Mutations in a minibinder against a DUF4136 domain-containing protein

Target, from Gammaproteobacteria bacterium SG8_31: MRTRRTRRNRPEVLRVRVLFAMLLAMSTSGCTGMQPRYAYVDSVASQSAEQMGRYVLLAEPRGYDDPRALPGYERKRHEKFVVLTHNVLRSAGFQKVESPDEAELVIVLDYGVEADTGAVHAQRTSSVKLIAFDWMAVRDADRRNALWRTHAWMDGSSGGLGRVVPELLEALRPYVGTRTDGAVEVILH

Starting binder, 67 residues: SSQERAKDLIAKLKKKIAGMNPKEDRVAFAFAKYVLKVLEAVAQGKLPPEKQEKVVTQGEKYFAENF

A model of the two together, with the target as the first chain:
Amino acid sequence: MRTRRTRRNRPEVLRVRVLFAMLLAMSTSGCTGMQPRYAYVDSVASQSAEQMGRYVLLAEPRGYDDPRALPGYERKRHEKFVVLTHNVLRSAGFQKVESPDEAELVIVLDYGVEADTGAVHAQRTSSVKLIAFDWMAVRDADRRNALWRTHAWMDGSSGGLGRVVPELLEALRPYVGTRTDGAVEVILH
Amino acid sequence: SSQERAKDLIAKLKKKIAGMNPKEDRVAFAFAKYVLKVLEAVAQGKLPPEKQEKVVTQGEKYFAENF
């Protein structure tokens, strides 16, 4: 199986640092004097993904075994992201279940900032990823075995995760569990 | 029994999880934790008997393929 070698050059495992100032200008004054902010969304799905709507969400924060180990601010922020993720999934037609034996899908929420490990001061990318597995058919957690994967990201450092993750979740909402033709560009509001 | 096989697998999986770095492969870590939770439900008798065998068999397959 895997060596746990860092996959340092894998773009789908990204950390988040975010730009703040441009979003504030856009939200306070409308569009005058403000450049639009863009996210990119890429989504792939197998044919069988369309038939599986009951899910449990795995939302373990990066670097922690338990969300309760997060500092209070980060824990509250994480809990908000979990609630927003459920809302996105519900709007896309998925149904939350609590019991493992009722779930057709296990959906992983992965969010954070990515930096290219091969570059010293590389551009930082904020990322949100939803990855769905059929728990009863899964052979490993490699992305090649996912039923679908929807990934939203925004390049550059701006704002904090508290702002950017909700924006990325909204950007990926129409694409969850679908197939895009490569990355699509989504205007953030 | 399914419950005893689950208990054995739980012990093995806990050791593997303890050696994982969640920063390096967050998806694999999160999924391993989920499998552990499901196996604990089997070991505690919280699933119907017919589902206990299915879940434990899948857990064994998952473990063999990933560890």

The site on the target comprised a hydrophobic patch, including Val56, Leu58, Pro100, Val106, Val108, Phe133, Trp135 and Val138, and charged residues such as Glu60, Asp65, Asp101, Asp110 and Arg139. The binder met it mainly with its second and third helices. All structures and effects reported here were computed, not measured. Each trial was compared with the baseline, the best design up to that point.

In the first trial, K23I/K61L gave a predicted affinity that was conserved. Binder loop residue 23 lost its contact with target Gly63. In helix 3, Leu61 removed a positive charge near target Arg139 but only grazed that residue. Neither mutation was kept.

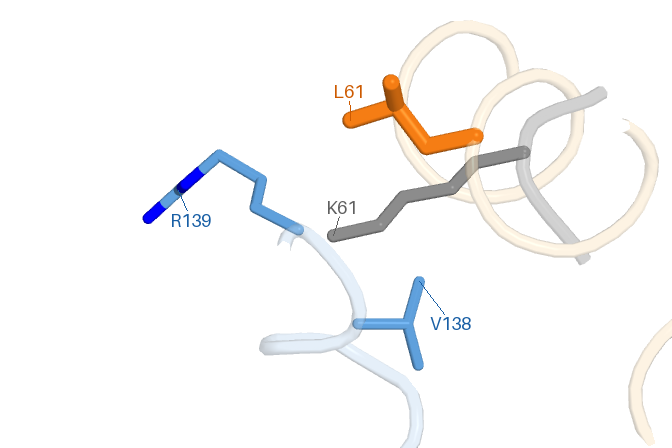
K61L beside target Val138 and Arg139, with the old side chain in gray, the new one in orange and target residues in blue. In every panel, a dashed line is a polar contact in that particular model; the text counts only contacts that most of the models share.

With A11P introduced, predicted affinity held steady. Position 11, in binder helix 1, made no stable target contact as either residue, although binder Leu47 lost its contact with target Asp101. The baseline was unchanged.

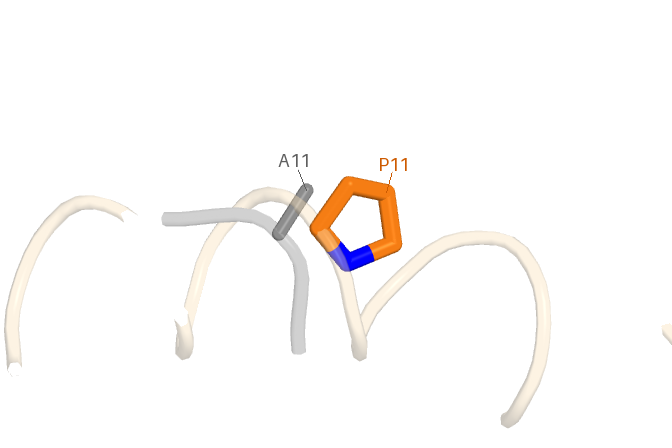
A11P, with no target residue close enough to be drawn.

With L47F, modelled affinity stayed about where it was. Leu47, in the binder loop between helices 2 and 3, had rested against target Asp101, and the phenyl ring reached Pro100 as well. Binder Asp25 also gained a salt bridge to target Arg143. The added contacts brought no clear benefit, and leucine was retained.

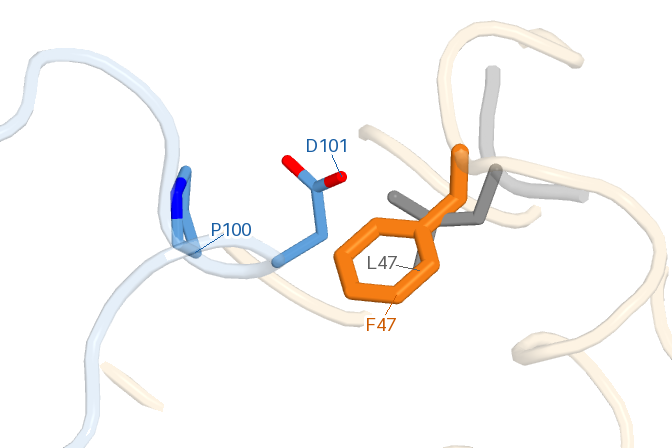
L47F with target Pro100 and Asp101.

When A28W/P48A was introduced into the baseline, predicted binding held steady. Trp28 reached target Arg143 from a helix 2 position that had made no stable contact, while Ala48 gave up the proline's marginal contact with target Asp101. The pair was not kept.

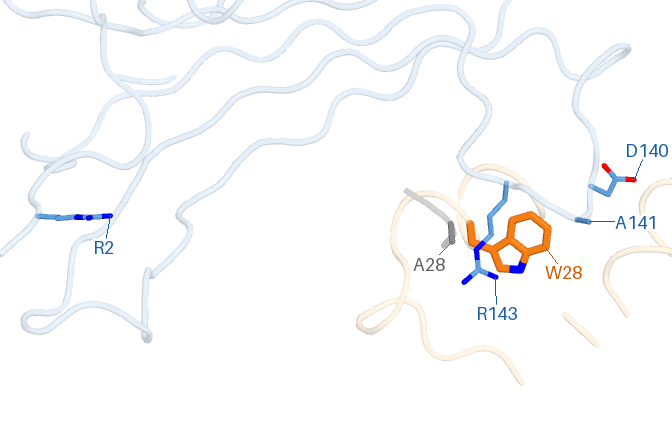
A28W with target Arg2, Asp140, Ala141 and Arg143.

Y34D/Q58T was flagged for a large predicted loss of affinity. Binder Tyr34 had lain against target Val56, Leu58, Val106 and Trp135, and binder Gln58 had hydrogen-bonded to the backbone of target Trp135, Met136 and Val138. The variant could not be placed reliably and was rejected. Aspartate probably suited the hydrophobic patch poorly, but the two effects were not separated.

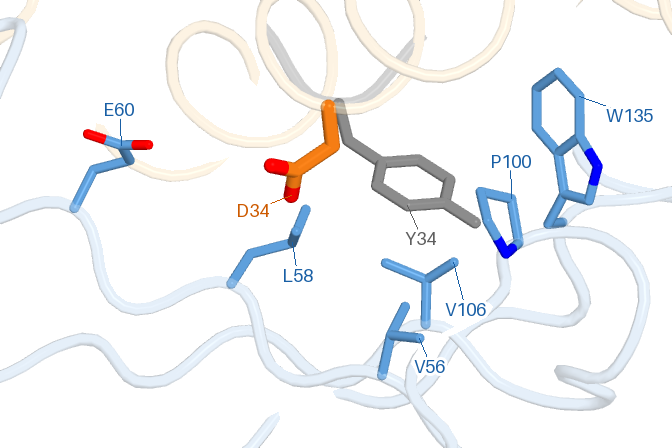
Y34D, laid onto the baseline pose, with target Val56, Leu58, Glu60, Pro100, Val106 and Trp135.

Introduced into the binder, L47E gave a predicted affinity that was severely compromised. Leu47 had contacted target Asp101, and the variant had no dependable pose. Since phenylalanine had been tolerated here, repulsion between the two carboxylates was a likelier cause than size. Leucine stayed.

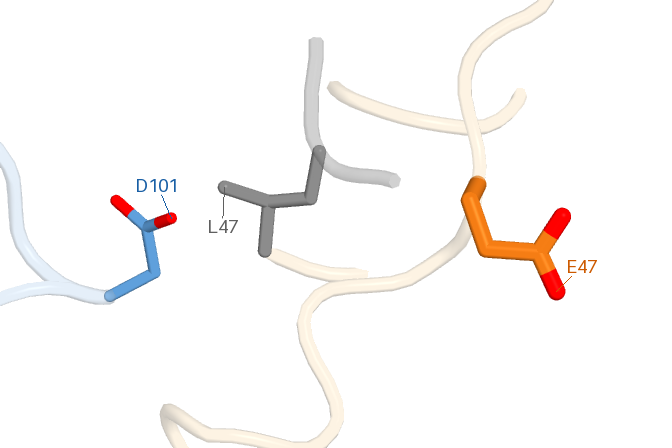
L47E, laid onto the baseline pose, with target Asp101.

With F29V introduced, computed affinity was essentially unchanged. The smaller side chain in binder helix 2 no longer reached target Asp65, and binder Phe31 lost contact with target Val138. Both contacts appeared dispensable, but the mutation offered no gain and was dropped.

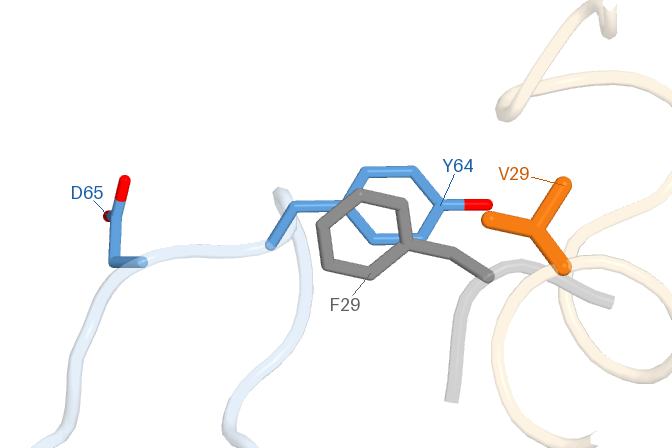
F29V with target Tyr64 and Asp65.

With V27K, predicted affinity fell. Binder Val27 had fitted against target Val108 and Phe133, and the variant's placement was uncertain. A long, charged side chain was presumably a poor match for these nonpolar strand residues. Valine was retained.

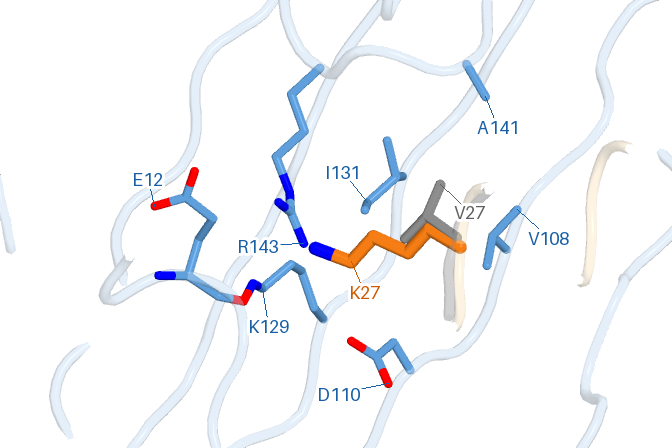
V27K, laid onto the baseline pose, with target residues including Val108, Asp110, Ile131 and Arg143.

When D25N/F31L/Y34R/Q58E was introduced, predicted binding declined sharply. Binder Asp25 had made no stable contact, whereas Phe31 had covered target Val106, Phe133, Trp135 and Val138. The variant, which had no reliable pose, also put charges at binder positions 34 and 58, both previously against target Trp135. Those charges were plausible causes, though neither was isolated. The set was rejected.

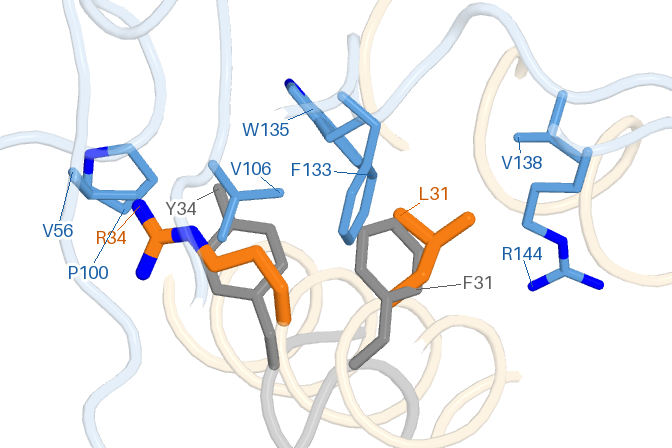
Y34R and F31L with target residues including Val56, Val106, Phe133 and Trp135.

K23S/F31L/V55I/Y62F was flagged for a predicted affinity gain. Ser23 hydrogen-bonded to the backbone of target Gly63, which lysine had only rested against. Leu31 kept target Val106 and Phe133 but lost Trp135 and Val138, while the extra carbon of Ile55 turned a marginal contact with Trp135 into packing. Phe62, like the tyrosine, barely met the target. Binder Lys33 also gained a salt bridge to target Glu60. No single mutation could be credited, and all four entered the baseline.

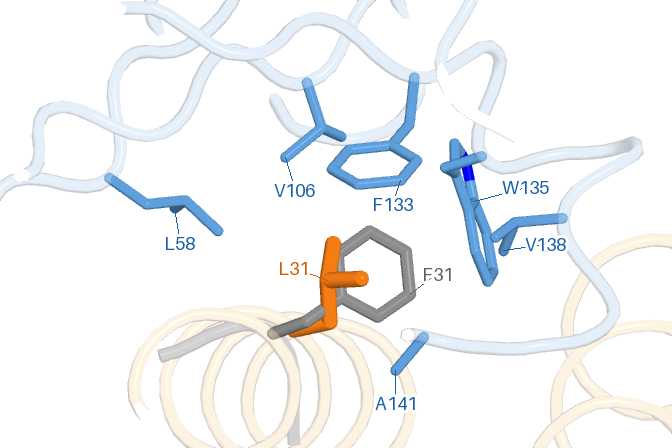
F31L with target Leu58, Val106, Phe133, Trp135, Val138 and Ala141.

Introduced into the new baseline, Y34L gave a predicted affinity that was compromised. Binder Tyr34 had spanned target Val56, Leu58, Pro100, Val106 and Trp135 and hydrogen-bonded to the Pro100 backbone. The variant had no trustworthy pose and was discarded. Hydrophobicity alone thus seemed insufficient, suggesting that the ring's reach, its hydroxyl or both mattered.

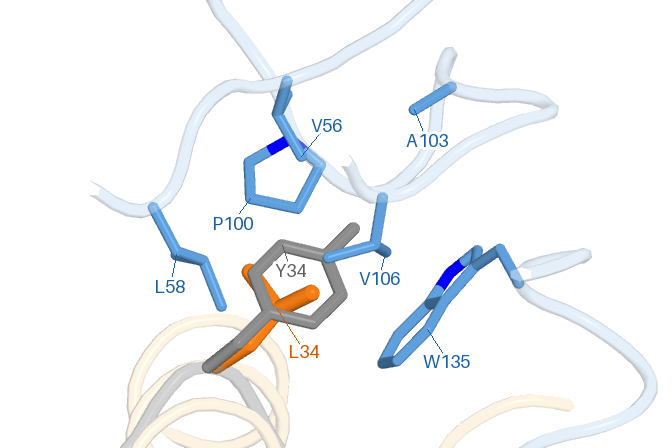
Y34L with target Val56, Leu58, Pro100, Ala103, Val106 and Trp135.

With R26P/Y34N/V38F/K51E introduced, predicted affinity fell steeply. In the baseline, binder Arg26 had hydrogen-bonded to the backbone of target Glu60 and Leu109, Val38 had contacted target Pro100 and Trp135, and Lys51 had formed a salt bridge with target Asp101. No reliable pose emerged. Losing Tyr34 probably contributed, but a helical proline, added bulk at 38 and charge reversal at 51 could each have done harm. None was kept.

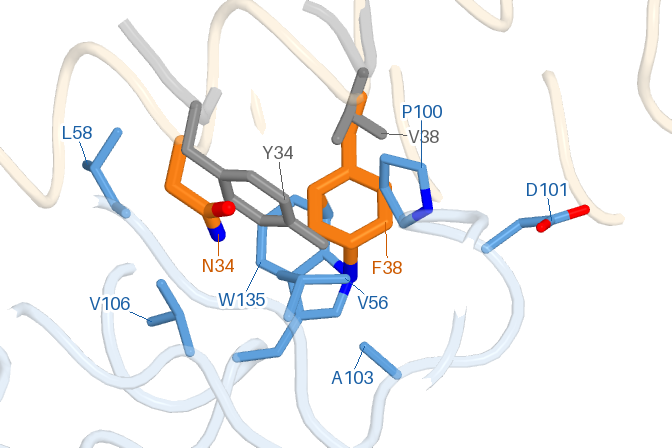
Y34N and V38F with target residues including Val56, Leu58, Pro100, Asp101 and Trp135.

With R26I, predicted affinity rose. Binder Ile26 lost the arginine's hydrogen bonds to the target backbone but still packed against target Glu60 and Asp110. Nearby, binder Val27 gained contact with target Arg143 and Phe29 with Glu60, while Ile55 lost Trp135. A compact side chain may have let this end of helix 2 settle better, even beside acidic residues. The mutation was carried forward.

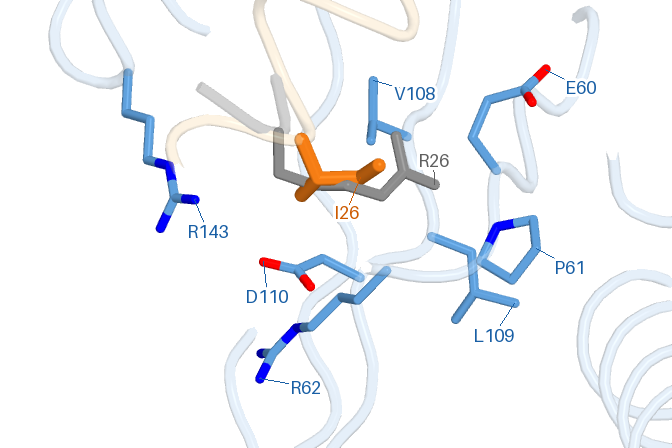
R26I with target residues including Glu60, Arg62, Leu109 and Asp110.

When Q58V was introduced into that baseline, predicted binding improved. Binder Val58 gave up hydrogen bonds to the backbone of target Trp135 and Val138 but stayed against Trp135 and Met136, and binder Leu31 regained target Val138. A small nonpolar group apparently suited the indole and methionine better than an amide did. Threonine and glutamate had been tested here only alongside Tyr34 replacements, so their own effects remained unknown. Val58 joined the baseline.

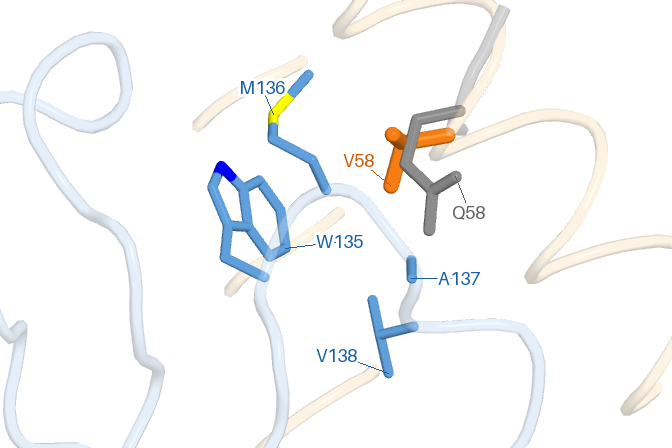
Q58V with target Trp135, Met136, Ala137 and Val138.

V38A/L47I was flagged for a predicted gain in affinity. Binder Ala38 kept valine's contacts with target Pro100 and Trp135, and residue 47 shifted from target Pro100 to Asp101. Binder Tyr34 gained packing against Pro100, and Pro22 formed a backbone hydrogen bond with target Gly63. Less bulk at 38 may have allowed a closer approach, but the mutations were not tested separately. Both were kept.

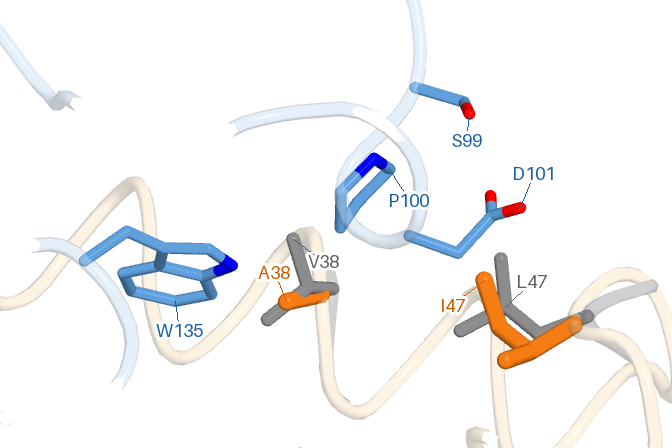
V38A and L47I with target Ser99, Pro100, Asp101 and Trp135.

This variant was the best overall, with a confidently modelled interface and far better predicted binding than the start. It carried K23S/R26I/F31L/V38A/L47I/V55I/Q58V/Y62F.

Final binder: SSQERAKDLIAKLKKKIAGMNPSEDIVAFALAKYVLKALEAVAQGKIPPEKQEKIVTVGEKFFAENF

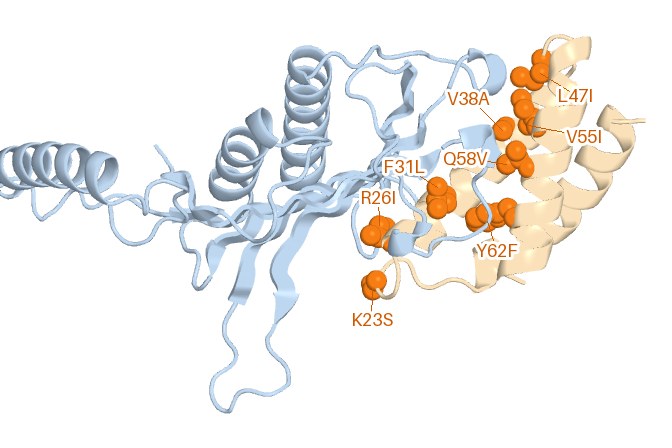
The final complex, with the target in pale blue, the binder in pale orange and side chains that differ from the start as orange spheres.

The predictions favored a binder that covers the target's hydrophobic patch with well-fitted, largely nonpolar side chains. Central was binder Tyr34, against target Val56, Leu58, Pro100, Val106 and Trp135; every variant lacking it fared worse. Around it, they favored valine at binder position 27 against target Val108 and Phe133, isoleucine at 26 against Glu60 and Asp110, and valine at 58 against Trp135 and Met136. Binder Leu31, Ala38, Ile47 and Ile55 also lined the interface, but were supported only in combination. At the rim, binder Lys33 and Lys51 met target Glu60 and Asp101. The predictions argued against replacing Tyr34, placing lysine at 27, or putting an acidic side chain at 47 beside target Asp101.